Student: The target is the putative signal recognition particle 19 kDa protein from Entamoeba, and both chains are numbered sequentially.

Target sequence: MATQQKVDTSRWIVIYPAYIDSELTIAQGRKVSKEVSVKQPNVFDLKKACETLKVNFVLEKQRYSRQQWVMGRVRIQLKDENGVNITSFKNRITLIRAVAESVKNAREEAAKAQPAKKVGKK

Starting nanobody: EVQLVESGGGLVQAGGSLRLSCAASGSISDINNMGWYRQAPGKQRVVVASIFSNGDTNYSNSVKGRFTISRDNAKNTVYLQMNSLKPEDTAVYYCWLLKLTGWLYWGQGTQVTVSS

Tutor: All structures and outcomes here are model predictions, untested by experiment.

Student: Does L104F, in the nanobody's CDR3, strengthen or weaken the complex?

Tutor: It is predicted to weaken it greatly. L104 makes a backbone hydrogen bond with the target's Q5 and rests against V7. With phenylalanine, no reliable binding arrangement emerges. Both side chains are hydrophobic, so shape may be the trouble. The starting design remains the parent.

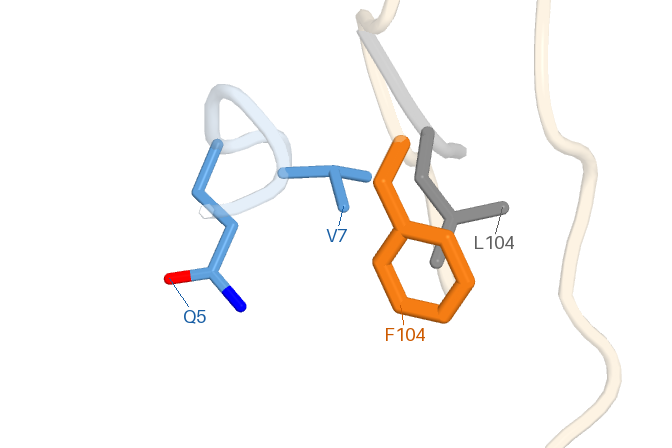
L104F beside target Q5 and V7, with the old side chain gray, the new one orange and target residues blue. Each close-up shows one of several predicted models, with close polar atoms joined by dashes; a bond that most other predictions lack is treated as absent in the text.

Student: Consider F52I, in CDR2. Does it raise, lower or preserve binding?

Tutor: It lowers predicted binding. The F52 ring lies against the target's E51, K54, V55 and F57, between a helix and a strand. The isoleucine variant's placement is uncertain; presumably a smaller, branched side chain cannot cover that surface. The parent stays.

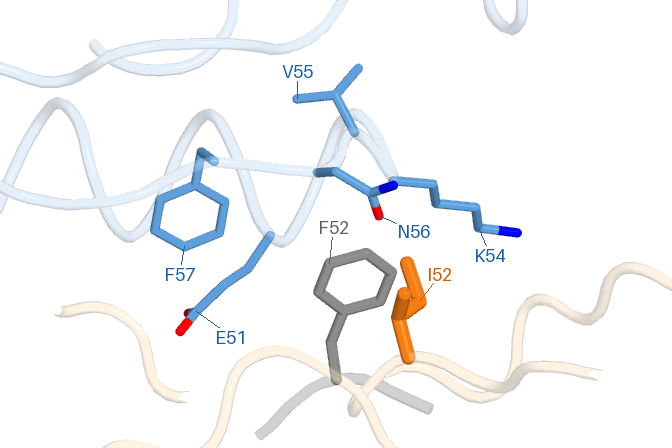
F52I with target E51, K54, V55, N56 and F57.

Student: Does N54S, also in CDR2, compromise binding relative to the parent?

Tutor: No, it's a predicted improvement. N54 only grazes E51 and T52 on the target's helix, whereas serine settles against E51, perhaps because it is shorter. The gain comes despite losing the hydrogen bonds from binder N33 to target N56 and binder Q44 to target N82, along with F52's contact with target V55. N54S joins the parent.

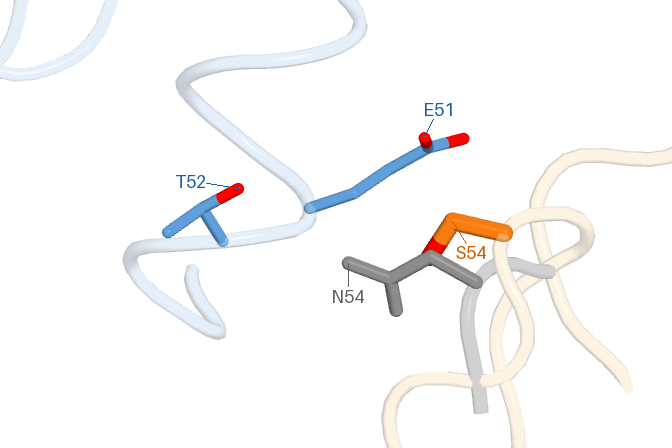
N54S near target E51 and T52.

Student: Does N32K, in CDR1, make this binder stickier?

Tutor: No, it is expected to be far less sticky. N32 hydrogen-bonds to the backbone of the target's F57 and nestles against that residue. Lysine yields no dependable model of the complex. Its long, charged side chain probably cannot replace a short amide so close to the strand, and N32 is kept.

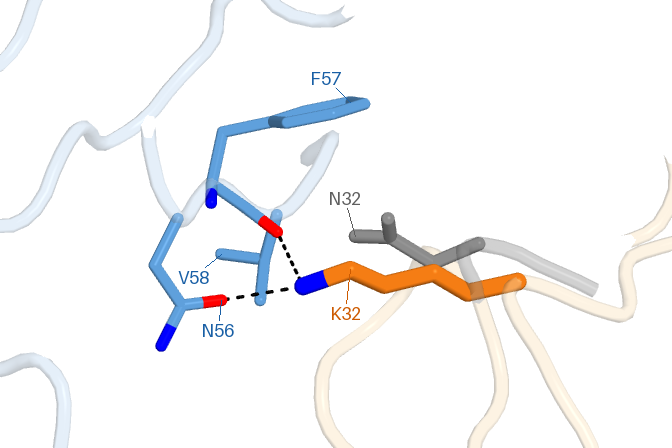
N32K with target N56, F57 and V58.

Student: Could F52Q weaken the interaction?

Tutor: Yes, it likely weakens it a great deal. In the current parent, F52 covers the target's E51, K54 and F57, but the glutamine variant finds no convincing position. I infer that a flexible polar side chain is a poor stand-in for a broad hydrophobic ring. F52 stays.

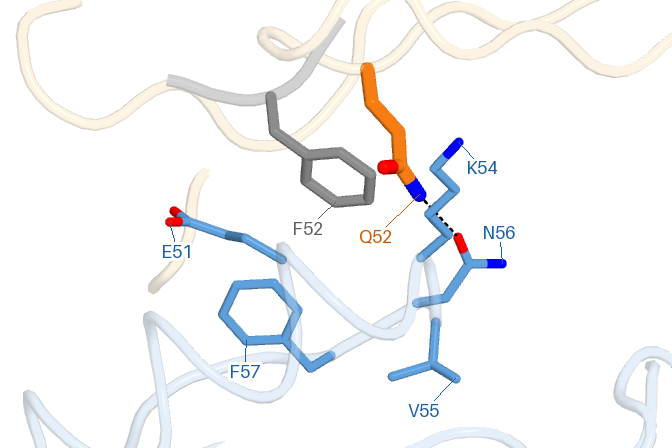
F52Q among target E51, K54, V55, N56 and F57.

Student: What's the binding outcome of N32H?

Tutor: A large predicted reduction. Histidine can form hydrogen bonds, yet the modelled complex becomes too uncertain to show anything replacing N32's bond to the target's F57 backbone. Together with lysine, this suggests the site needs asparagine's size and geometry as well as its polarity. The parent is unchanged.

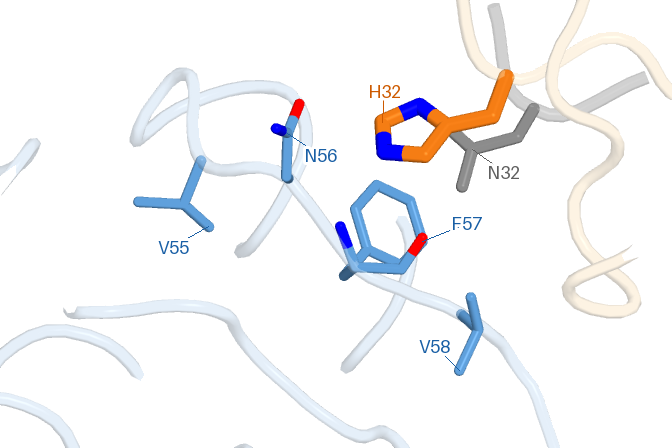
N32H with target V55, N56, F57 and V58.

Student: Does W103S, in CDR3, strengthen or weaken the complex?

Tutor: It weakens it sharply in the predictions. W103 spreads across Q4, Q5 and K6, a strand near the target's N-terminus. Those residues are polar, but their carbon segments offer a surface for a large ring. Serine probably leaves that surface bare, and no trustworthy arrangement is found. We keep W103.

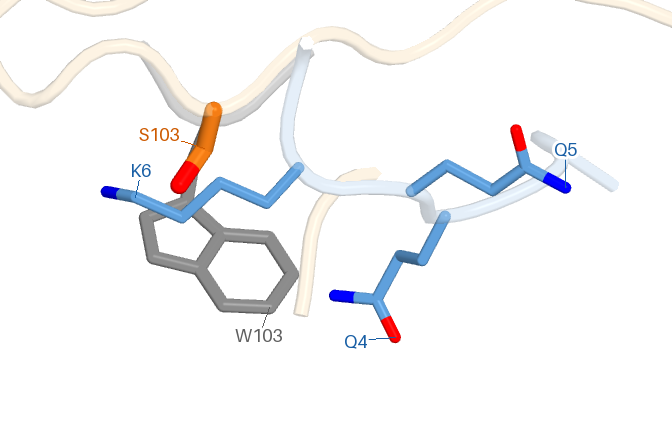
W103S alongside target Q4, Q5 and K6.

Student: Consider its neighbor, G102D. Does it raise, lower or preserve binding?

Tutor: It should lower it greatly. G102 pairs its backbone with that of the target's V7, and with aspartate the binder has no well-defined placement. Glycine allows close approach and unusual backbone angles, so a side chain may crowd the target or distort the loop. G102 remains.

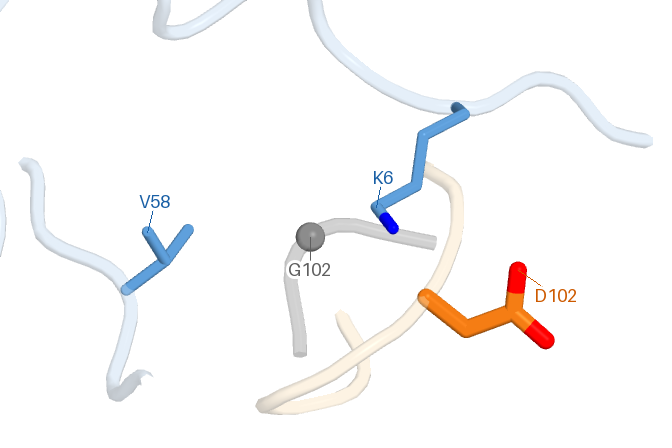
The G102D variant laid onto the parent's pose, with target K6 and V58.

Student: Does L100A, also in CDR3, compromise binding?

Tutor: Yes, it is predicted to compromise it. L100 touches the target's K47, F57 and L59, and forms a backbone hydrogen bond with L59. Alanine keeps that bond and the L59 contact but no longer reaches K47 or F57. The lost hydrophobic packing is the likely cost, so L100 stays.

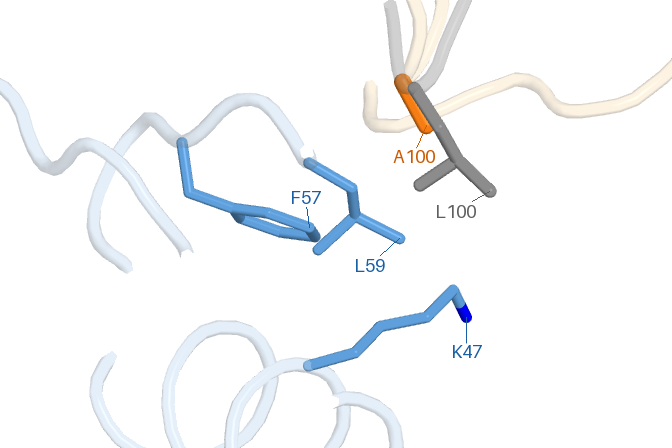
L100A with target K47, F57 and L59.

Student: Does S54K make the binder stickier?

Tutor: No, less sticky, according to the model. Lysine lies against the target's E51 as serine does, but no salt bridge appears despite the opposite charges. Binder N33 regains its hydrogen bond to target N56, and F52 its contact with target V55, so the contacts don't explain the decline. The parent keeps S54.

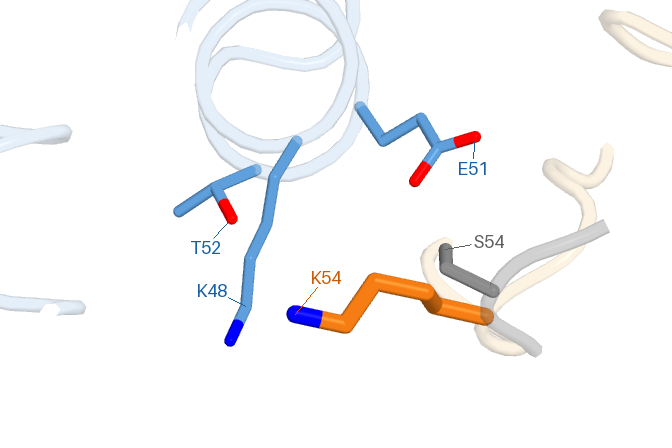
S54K near target K48, E51 and T52.

Student: Could L104I weaken the interaction?

Tutor: Yes, it probably weakens it severely. Isoleucine has the same atoms as leucine but branches nearer the backbone. L104's backbone bond to the target's Q5 and its contact with V7 give way to an unresolved interface. As with phenylalanine, hydrophobicity seems insufficient without leucine's shape. L104 is retained.

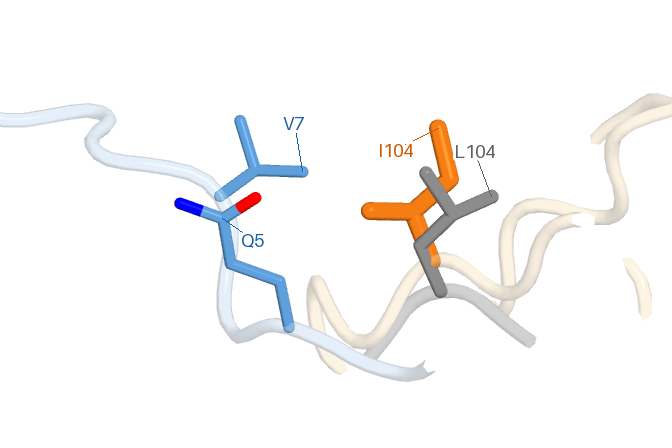
L104I beside target Q5 and V7.

Student: What's the binding outcome of L100F?

Tutor: A steep reduction in predicted binding. Leucine fits among the target's K47, F57 and L59, while the phenylalanine variant cannot be placed with any assurance. Alanine seems too small here and the ring may be too bulky, which points to a space of limited size. The parent holds.

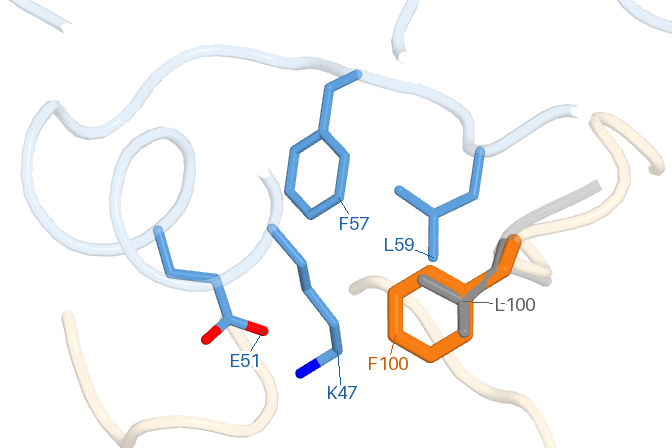
L100F among target K47, E51, F57 and L59.

Student: Does S29F, in CDR1, strengthen or weaken the complex?

Tutor: It is predicted to strengthen it. Neither serine nor phenylalanine makes lasting contact with the target, so the contacts offer no explanation. An effect on the shape of CDR1 is conceivable, but that is speculation. The parent now carries S29F/N54S.

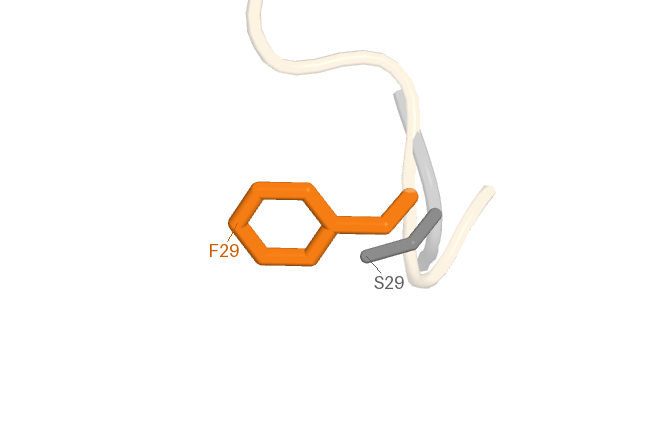
S29F, with no target residue close enough to be drawn.

Student: Consider N58H, in the binder's CDR2. Does it raise, lower or preserve binding?

Tutor: It lowers modelled binding considerably. N58 leans on the target's K54, which histidine only brushes, and binder L104 loses its packing against target Q5. Hydrogen bonds appear from binder Q44 to target N82 and from binder T101's backbone to target K6, without compensating. The ring may fit poorly beside K54, though these shifts leave the size of the drop unclear. N58 stays.

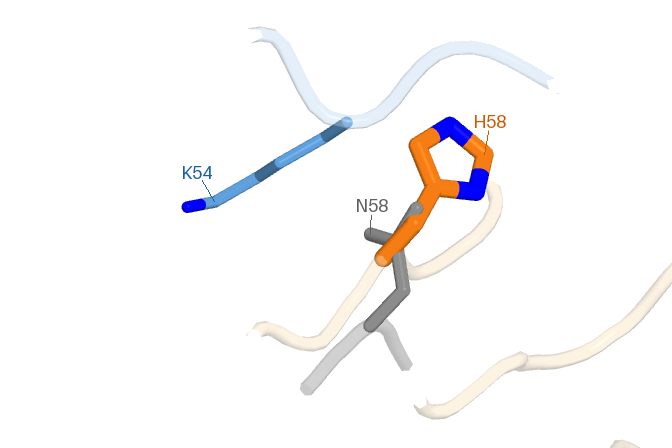
N58H next to target K54.

Student: With F29 now in the parent, does S54K compromise binding?

Tutor: Yes, and the predicted loss is large. Serine sits against the target's E51, while lysine now hardly reaches it. Since serine outperforms asparagine once and lysine in both parents, a small side chain seems to suit this spot on the helix better than a complementary charge. S54 is kept.

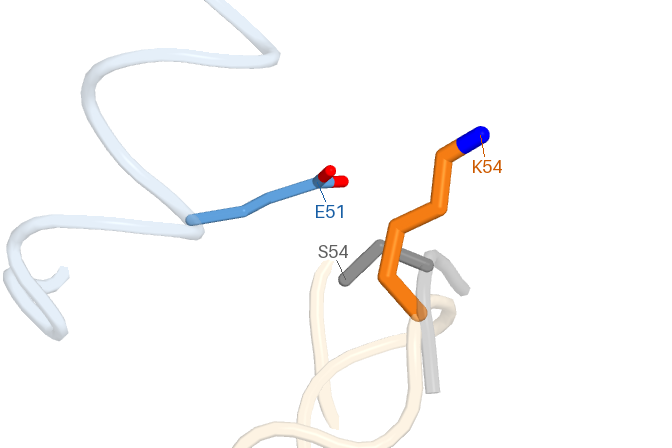
S54K with target E51.

Student: Does F52E make the binder stickier?

Tutor: No, it should be much less sticky. The ring's contacts with the target's E51, K54 and F57 are replaced by no credible arrangement. Glutamate might repel E51, but neutral glutamine also fares badly, so losing the ring is the likelier common cause. Isoleucine's milder loss, in an earlier parent, fits a preference for hydrophobic surface. F52 remains.

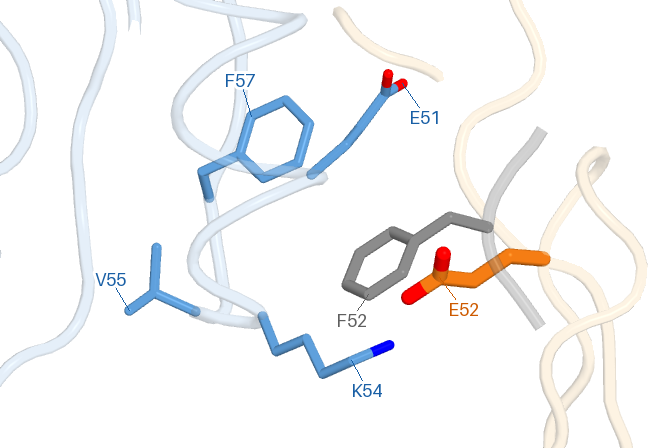
F52E among target E51, K54, V55 and F57.

Student: Could L98M, in CDR3, weaken the interaction?

Tutor: Unlikely; predicted binding stays similar. L98 just skims the target's V7. Methionine also comes near W12, F57 and V58, but all these contacts are faint, and binder L104 stops packing against target Q5. This peripheral position apparently accepts either hydrophobic side chain. With no clear gain, the parent keeps L98.

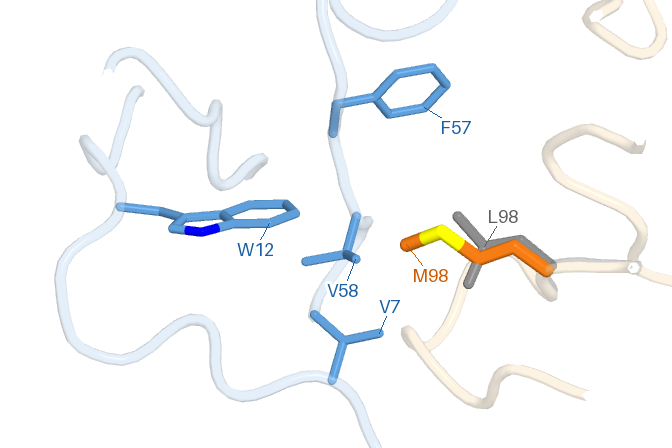
L98M with target V7, W12, F57 and V58.

Student: What's the binding outcome of D56I, in CDR2?

Tutor: An improvement, by prediction. D56 makes only glancing contact with the target's E51, T52 and K54, whereas isoleucine lies firmly against E51 and K54. It plausibly covers their carbon segments while removing a negative charge near E51. Binder S54 also trades its packing on E51 for a hydrogen bond to it, and binder S53 loses its own bond to E51. D56I is carried into the parent.

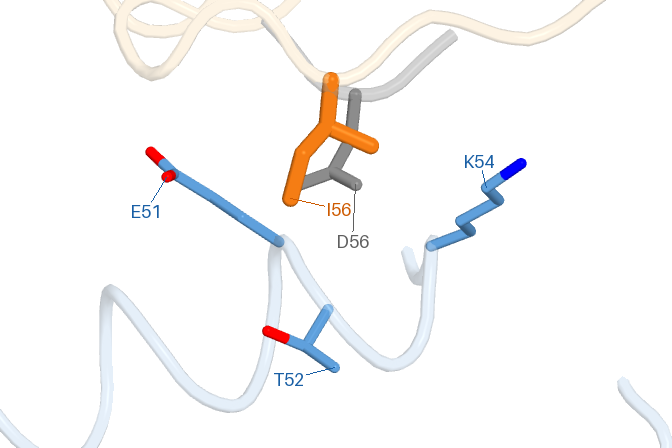
D56I near target E51, T52 and K54.

Student: Does L104H strengthen or weaken the complex?

Tutor: It is expected to weaken it greatly. Histidine preserves leucine's backbone bond to the target's Q5 and its packing on Q5 and V7, and adds another hydrogen bond to Q5. Binder L4 and Y105 also gain contact with target A2, and binder N58 with target K54. However, L100 loses the target's F57, and framework W106 loses its packing on T3 and Q4. A side chain other than leucine may shift this whole stretch away from more valuable contacts. L104 stays.

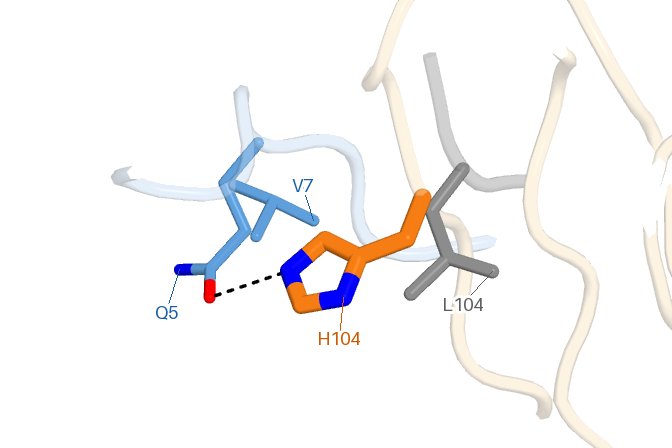
L104H beside target Q5 and V7.

Student: Which design comes out best overall?

Tutor: The one carrying S29F/N54S/D56I. Its predicted binding is far better than the starting nanobody's, and its interface is modelled with confidence.

Final sequence: EVQLVESGGGLVQAGGSLRLSCAASGSIFDINNMGWYRQAPGKQRVVVASIFSSGITNYSNSVKGRFTISRDNAKNTVYLQMNSLKPEDTAVYYCWLLKLTGWLYWGQGTQVTVSS

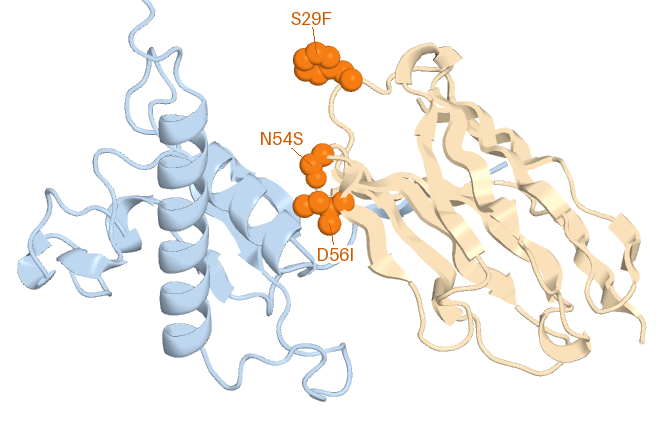
The whole final complex, with the target pale blue, the binder pale orange and the side chains that differ from the start as orange spheres.

Student: So what does this target want from a binder?

Tutor: The predictions favor backbone pairing with the target's N-terminal segment, where binder G102, L104 and W106 bond to V7, Q5 and T3. That stretch does best with glycine at 102, a large ring at 103 and leucine at 104, while Y105 and W106 add aromatic packing. At the target's F57 and L59, they favor the compact amide of N32 and the medium-sized hydrophobic L100.

Around the target's E51 and K54, they favor aromatic F52, small polar S54 and hydrophobic I56, with asparagine preferred to histidine at binder position 58. Binder S53 adds a hydrogen bond to target K47, and T57 a backbone bond to target K54. F29 is favored too, for no evident reason.

They disfavor bulkier residues at binder positions 32, 100 and 102, smaller ones at 100 and 103, losing the ring at 52, and even a conservative swap at 104. Avoid relying on an opposite charge or an extra hydrogen bond alone: in these models, close fit appears to matter more.